The nanobody covered a stretch of strands and loops on CcmA, a Treponema protein involved in cell shape determination. The strands offered a patch rich in isoleucine, bordered by charged side chains and the target's N-terminal segment.

Target sequence: MAFKIDDISINTIIGGGSAIQGNIKVNGFVRVDGDIDGNLDTDGNIIIGENARIRGNVNAKAIIVGGIILGDVFANESVKLLSKAAVVGDIVTHKVQIDDNALFHGNCIAVKDDEEYTRLSSEFLQSKAIKQKAAL

Starting nanobody: QVQLQESGGGLVQAGGSLRLSCAASGSNIDDLSIGWYRQAPGKEREQVAGIITEEFTGYADSVKGRFTISRDNDTVYLQMNSLKPEDTAVYYCAARPSLSDYGSDTDPYWGQGTQVTVSS

Predicted structure:
Amino acid sequence: MAFKIDDISINTIIGGGSAIQGNIKVNGFVRVDGDIDGNLDTDGNIIIGENARIRGNVNAKAIIVGGIILGDVFANESVKLLSKAAVVGDIVTHKVQIDDNALFHGNCIAVKDDEEYTRLSSEFLQSKAIKQKAAL
Amino acid sequence: QVQLQESGGGLVQAGGSLRLSCAASGSNIDDLSIGWYRQAPGKEREQVAGIITEEFTGYADSVKGRFTISRDNDTVYLQMNSLKPEDTAVYYCAARPSLSDYGSDTDPYWGQGTQVTVSS
């Protein structure tokens, strides 16, 4: 019998081999092992498995990244990039850990509490929207 | 290539506390999910708690509010408070890759176990 620690309290699973085009907004703990072209938002935590590939923004309380994210990562509590992870984009979080061999290219904005996270993440998104509009 | 060593078991009266430790050694420890399991005589082994990071923890309903799992680098702890005779079992720590696809058949690495006995 196989025992899996991540079986505890998972609300949404995007299985290996899946491919989703579009934005995903769910509640609770999310496990992603497939591909997403779009934004992923939850009020809970996210694990991005080693085979997952996301092109878009990811927003959660805490995020563990084992796969590839091309986009920005917003997590109030923490972001951890494991050894096979790659993130190309910006990270906004209270705490960031990047393990050996993980790849990260972008800005990391570390905040000290929930109020600062809300304020700075909103200001950061607004700044990106102004720059994108100006470049049209 | 991953070795797990449990410690901290023993005999305690009901209502008491114990703290179990699981020391992990080997390669790629940081990529592992580590959990505590228990098995009473004649019963199936059950998971009681699991941890990847302090933000990624989970508990069985039977121990929620009484047990706390934590991790300090290569060592995972299980603080067991308000112990009941029903908590008597051999407690095992187990580890598996946290990155592999959900539902893949990955056998965990098991420790040897530590006995916890809660007397009435």

All structures and outcomes were computational predictions, not measurements. Residues were numbered sequentially along each chain, not by an antibody scheme. Each trial was built on the working design, the best so far, and compared with it.

## Trial 1

The predicted verdict on D30Y/I51W/S100N was strongly detrimental. In the starting design, Asp30 of CDR1 lay near the like-charged target Asp99, Ile51 of CDR2 grazed target Ile5, and the Ser100 backbone in CDR3 hydrogen-bonded to target Arg31. The variant could not be placed reliably, so the cause remained unclear and it was dropped.

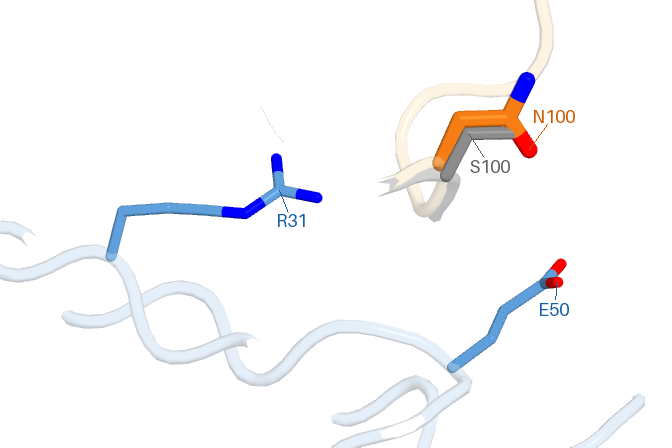
S100N beside target Arg31 and Glu50, with the old side chain gray, the new one orange and target residues blue. Here and below, any dashes link polar atoms that lie close in one sampled model; the text follows the consensus of the predictions, so the two can differ.

## Trial 2

The binder bearing I52V/S98V was predicted to perform like the working design. Val52 in CDR2 still packed against target Ile64. Val98 in CDR3 kept the backbone hydrogen bond to target Arg31 and added hydrophobic contact with target Ile47 and Ile64. The binder's Asp31 lost its hydrogen bond to target Ser83, perhaps offsetting that gain. Neither substitution was kept.

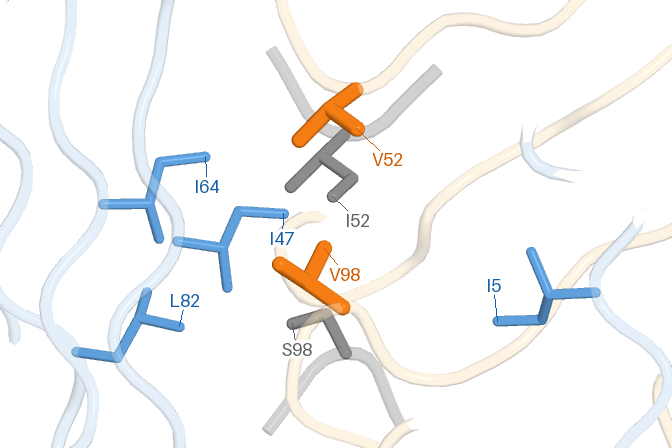
S98V and I52V among target Ile5, Ile47, Ile64 and Leu82.

## Trial 3

Owing to S33D/Y59F/Y102H, the modelled complex weakened. Ser33 in CDR1 had rested on target Ile5, and Tyr59 in CDR2 had brushed target Ile8. Tyr102 in CDR3 had covered target Ile10 and Ile13 and hydrogen-bonded to target Asp7. More polar residues at 33 and 102 may have suited these isoleucines poorly, but the variant's pose was too uncertain to tell. It was set aside.

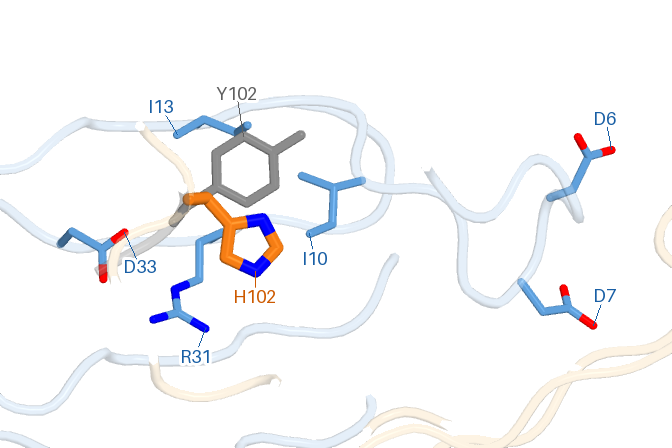
Y102H near target Asp7, Ile10, Ile13, Arg31 and Asp33.

## Trial 4

With D30N/I34M/T57V, the binder was predicted to bind more tightly. Neutral Asn30 packed against target Asp99, where aspartate had set two negative charges together. Met34 in CDR1 and Val57 in CDR2 only grazed target Phe3 and Ile5, respectively. Relief of repulsion was a plausible explanation, although it was not isolated. All three entered the working design.

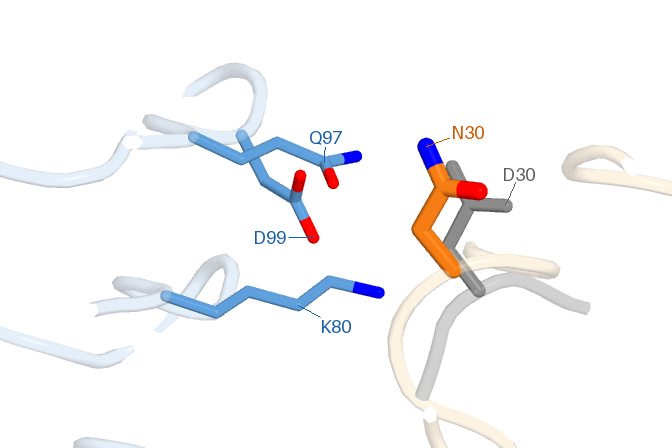
D30N near target Lys80, Gln97 and Asp99.

## Trial 5

Predicted binding after F56Y/L99A remained comparable. Phe56 in CDR2 had sat among target Phe29, Asn45, Ile46, Ile47, Ala62 and Ile64. Tyrosine preserved most of this packing and hydrogen-bonded to the target's Ile46 backbone. In CDR3, Ala99 gave up leucine's contacts with target Gly66 and Leu82 but kept its backbone bonds to target Arg31 and Glu50. The working design stayed unchanged.

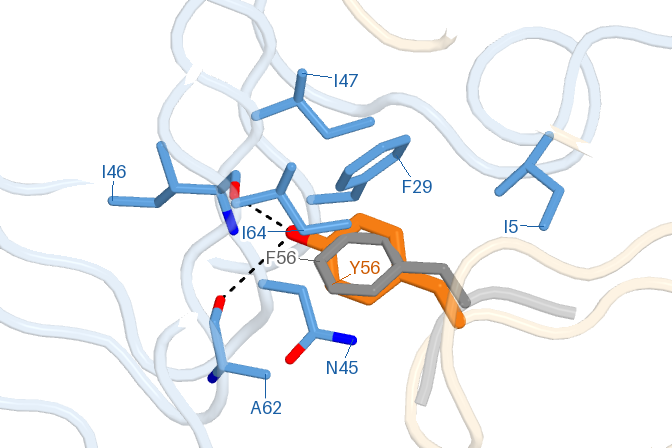
F56Y among target Phe29, Asn45, Ile46, Ile47, Ala62 and Ile64.

## Trial 6

For I52L/D101T, the computed verdict was strongly detrimental. Leu52 still met target Ile64. Thr101 in CDR3 removed a like-charge pairing with target Asp33 while keeping the hydrogen bond to target Asn51. These contacts did not explain the loss, and the pair was discarded.

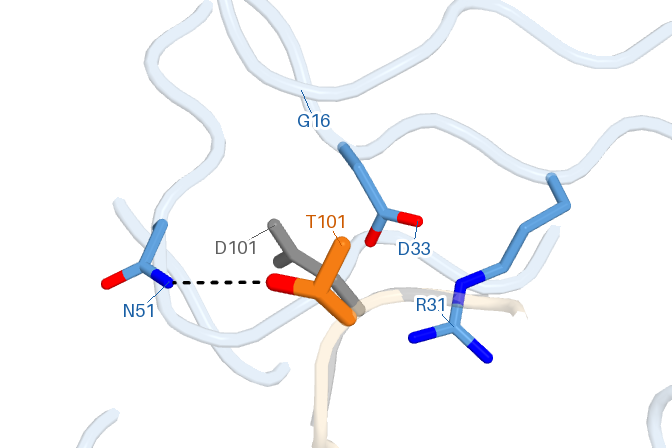
D101T beside target Arg31, Asp33 and Asn51.

## Trial 7

The binder bearing S98V/S100K outperformed the working design in the prediction. Both positions kept their backbone bonds to target Arg31. Val98 added packing on target Leu82, and Lys100 formed a salt bridge with target Glu50, despite lying near the positive target Lys84. Since S98V had brought no net gain alongside I52V, the lysine may have mattered more, but neither was tried alone. Both were carried forward.

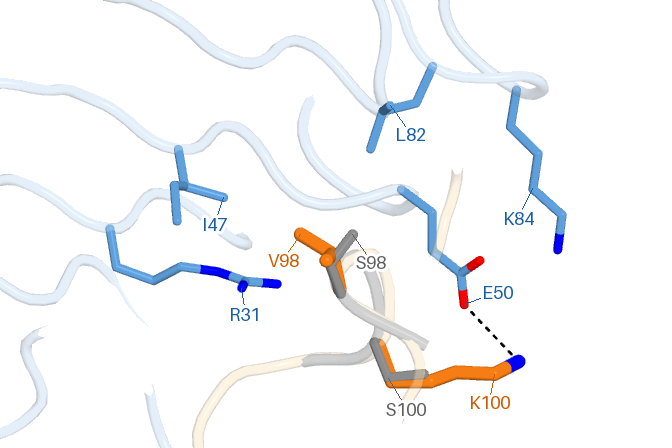
S100K and S98V with target Arg31, Ile47, Glu50, Leu82 and Lys84.

## Trial 8

Owing to E55V/F56M/D101H, the predicted complex weakened sharply. Val55 in CDR2 lost glutamate's salt bridge to target Lys95 and hydrogen bond to target Ser78. Met56 no longer reached target Ile46, Ile47 or Ile63, while His101 still bonded to target Asn51. The binder shifted on the target, possibly because CDR2 had lost both a charged anchor and an aromatic one. None was retained.

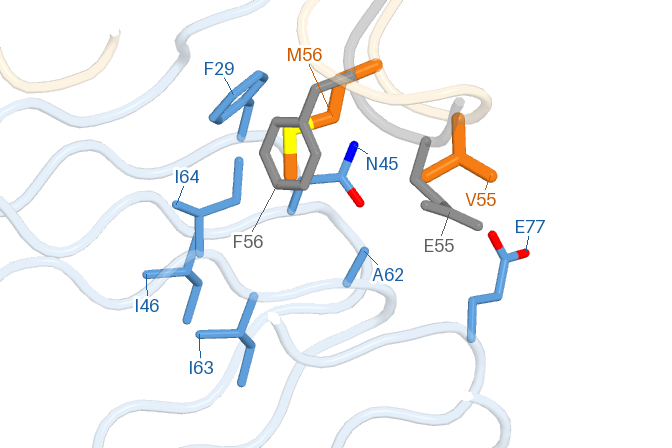
F56M and E55V near target Phe29, Asn45, Ala62, Ile64 and Glu77.

## Trial 9

With P97D/G103Y, the modelled binder appeared to bind much more tightly. Neither CDR3 position had made steady contact before, and Asp97 still made none. Tyr103 now packed on target Ile13, and the binder's Asn30 gained a backbone hydrogen bond to target Lys80. Covering a hydrophobic side chain probably helped, though replacing proline and glycine could also have reshaped the loop. Both joined the working design.

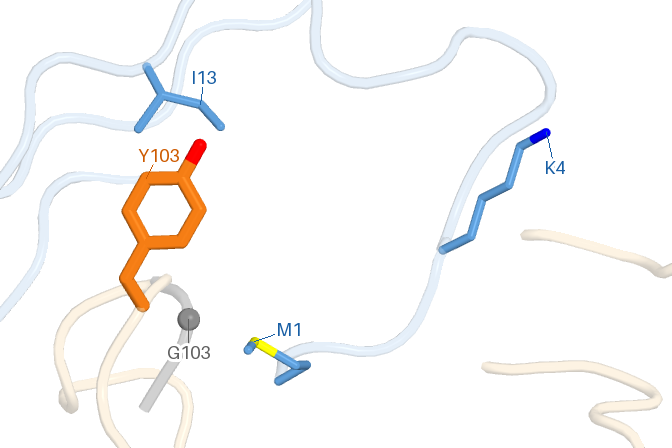
G103Y with target Met1, Lys4 and Ile13.

## Trial 10

Computed binding after G58A/V98G deteriorated greatly. Ala58 in CDR2 gained packing on target Ile5 and Ile8. Gly98 kept the backbone bond to target Arg31 but lost valine's contact with target Ile47 and Leu82. Uncovering that patch and loosening the loop may have outweighed the alanine's new contacts. The variant was dropped.

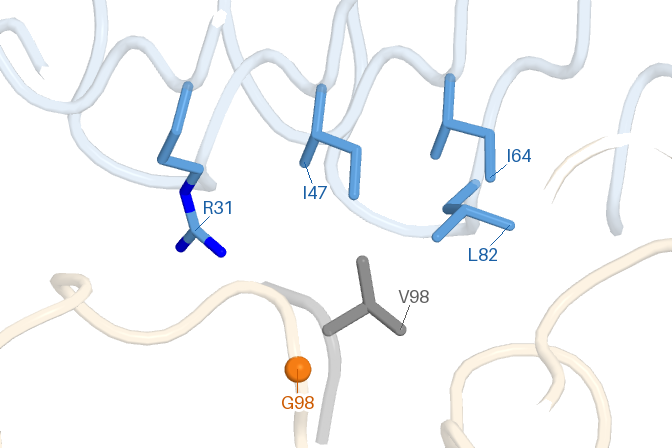
V98G near target Arg31, Ile47, Ile64 and Leu82.

## Trial 11

The S33K/K100P/Y103W variant was predicted to be strongly detrimental to binding. Lys33 reached target Ile5, and Trp103 packed on target Ile13 as tyrosine had. Pro100 gave up the salt bridge to target Glu50, a plausible cost, though the larger side chains could also have contributed. The working design stood.

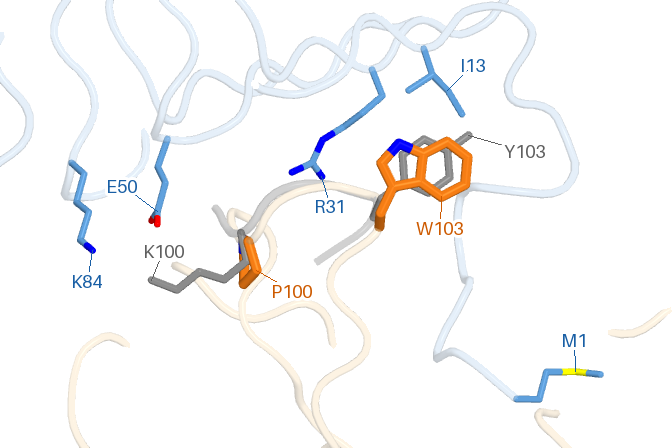
K100P and Y103W with target Ile13, Arg31, Glu50 and Lys84.

## Trial 12

The binder bearing N30Y/I52L/V57H fell far short of the working design in the model. Tyr30 lost the backbone bond to target Lys80, and His57, like valine, made only glancing contact. Leu52 held target Ile64 but lost target Ile5. Leucine had also featured in trial 6, hinting that isoleucine's branching fitted better. Nothing was kept.

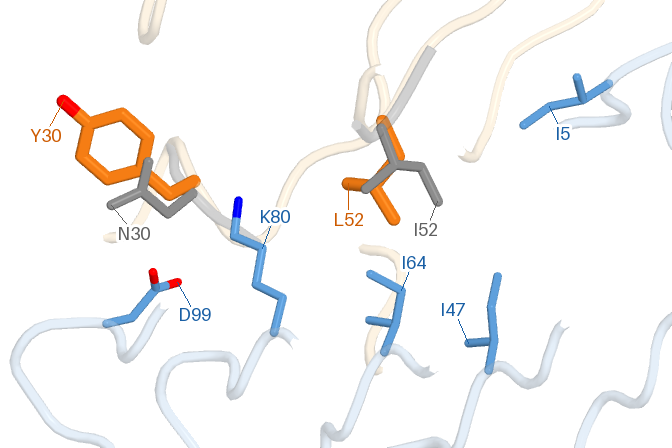
I52L and N30Y near target Ile5, Ile64, Lys80 and Asp99.

## Trial 13

Owing to S33G/T53E/E54M, the computed complex became much weaker. Gly33, like serine, hardly met the target. In CDR2, Glu53 gained a salt bridge to target Lys80, while Met54 lost one to target Lys95. The binder's Asn30 and Asp31 also lost hydrogen bonds to target Lys80 and Ser83, suggesting that the new bridge came at CDR1's expense. The set was discarded.

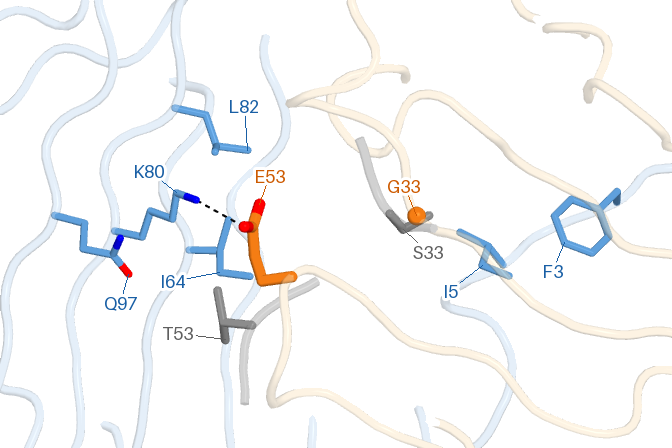
T53E and S33G near target Phe3, Ile5, Ile64 and Lys80.

## Trial 14

With V98A/Y103R, the binder was expected to bind less tightly. Ala98 did not reach target Ile47 or Leu82. Arg103 exchanged packing on target Ile13 for a hydrogen bond to the target's Gly16 backbone. The polar contact apparently failed to repay the lost hydrophobic ones, so Val98 and Tyr103 stayed.

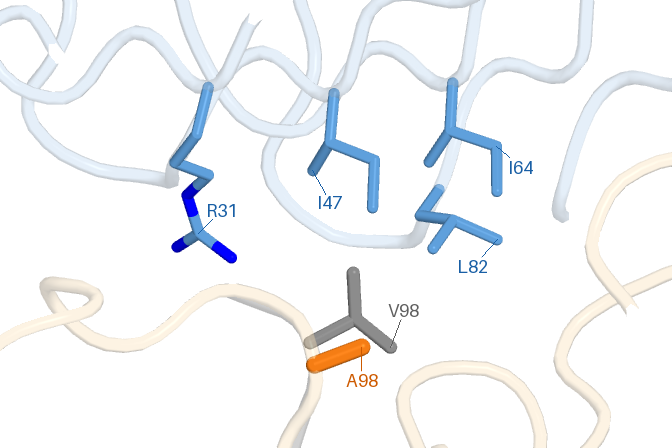
V98A near target Arg31, Ile47, Ile64 and Leu82.

## Trial 15

Predicted binding after N30W/S33H/D101E deteriorated severely. Trp30 packed on target Asp99 but lacked the backbone bond to target Lys80. His33 met target Phe3, while the binder's Arg96 lost its contact there. Glu101 reproduced aspartate's contacts. Extra bulk in CDR1 may have disturbed neighboring residues, and the variant was not adopted.

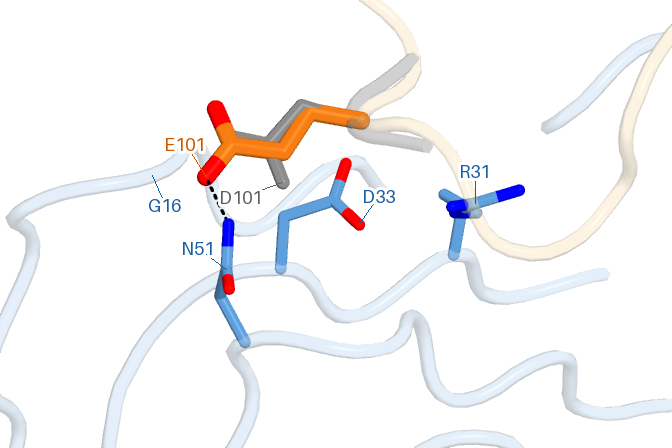
D101E beside target Arg31, Asp33 and Asn51.

## Trial 16

The predicted verdict on I52Y/Y103F was strongly detrimental. Phe103 still covered target Ile13. Tyr52 kept target Ile64 and hydrogen-bonded to target Lys80, but lost target Ile5, while the binder's Asp31 lost its hold on target Ser83. The large ring at 52 may have displaced CDR1. Both substitutions were dropped.

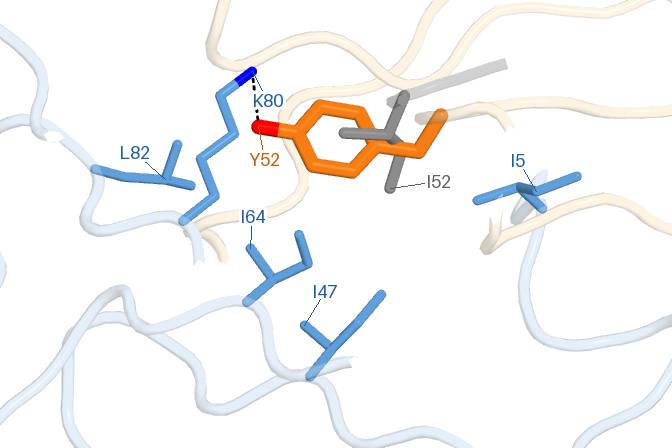
I52Y among target Ile5, Ile47, Ile64, Lys80 and Leu82.

## Trial 17

The binder bearing D31R/G58S/Y102L was predicted to underperform the working design by a wide margin. Arg31 in CDR1 formed a salt bridge with target Glu50 but gave up aspartate's hydrogen bonds to target Ser83. Ser58 touched target Ile8, and Leu102 traded target Ile10 for Phe3. The binder's Glu54 also lost its bridge to target Lys95. The new contacts seemingly could not replace the old, and none of the substitutions was kept.

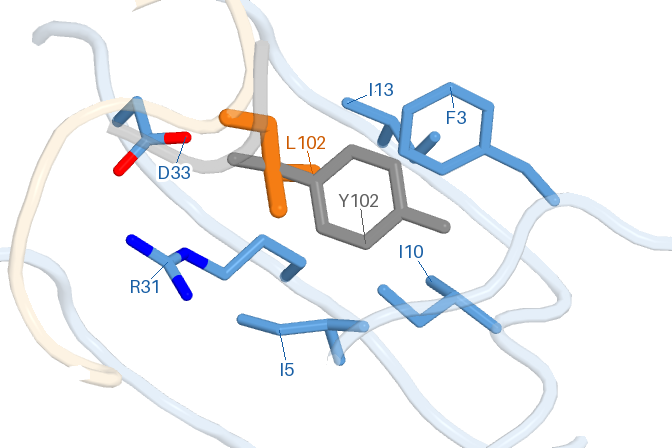
Y102L among target Phe3, Ile10, Ile13, Arg31 and Asp33.

## Trial 18

Owing to E55G/K100G, the modelled complex weakened greatly. The glycines retained backbone bonds to target Asn45 and Arg31, respectively, but the salt bridges to target Lys95 and Glu50 disappeared, as did the hydrogen bond to target Ser78. Backbone contacts alone appeared insufficient, and the pair was rejected.

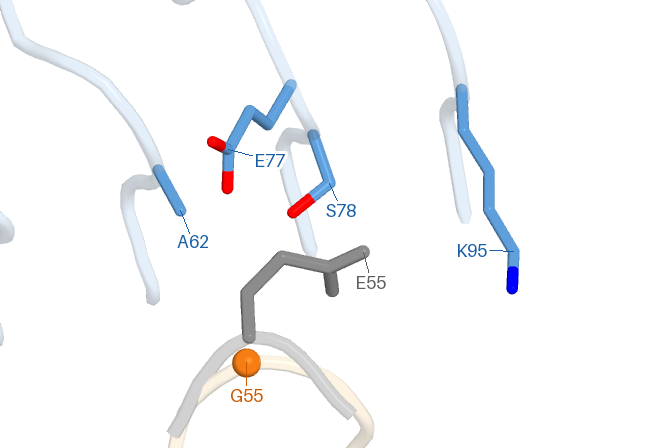
E55G near target Ala62, Glu77, Ser78 and Lys95.

## The final design

The best design came from trial 9 and carried D30N/I34M/T57V/P97D/S98V/S100K/G103Y. Its interface was modelled with confidence, and its predicted binding was far better than at the start.

Final sequence: QVQLQESGGGLVQAGGSLRLSCAASGSNINDLSMGWYRQAPGKEREQVAGIITEEFVGYADSVKGRFTISRDNDTVYLQMNSLKPEDTAVYYCAARDVLKDYYSDTDPYWGQGTQVTVSS

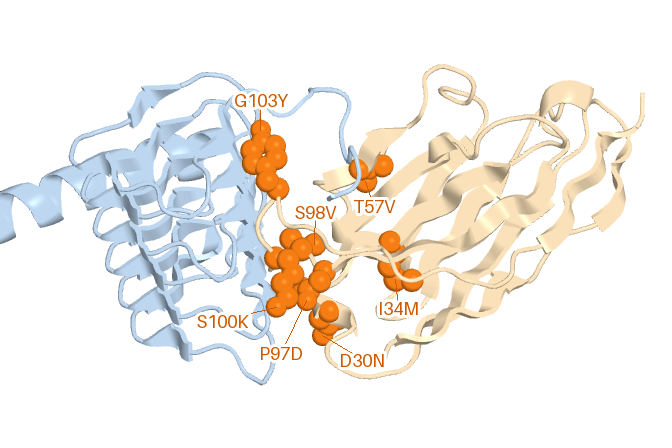
The final complex, with the target pale blue, the binder pale orange and side chains that differ from the start as orange spheres.

## What the predictions favored

The predictions favored hydrophobic packing edged by polar contacts, although substitutions always came in groups and individual roles remained inferences. CDR2 did best with an aromatic ring at 56 in the patch around target Phe29, Ile47 and Ile64, and a compact β-branched residue at 52. In CDR3, the favored residues were valine at 98 against target Ile47 and Leu82, and tyrosines at 102 and 103 over target Ile13. The backbone of this loop bonded to target Arg31, Asp33 and Glu50.

At the edges, the predictions favored binder Glu54 and Glu55 facing target Lys95, Lys100 facing target Glu50, Asp31 bonded to target Ser83, and neutral Asn30 near target Asp99. Every variant that replaced the binder's Ser33 or Asp101 fared worse, even though Asp101 lay beside a like charge. The changes to avoid were large aromatics at 30, leucine or tyrosine at 52, trimming the side chains at 55, 98 or 100, and gaining a new polar contact at the cost of established ones.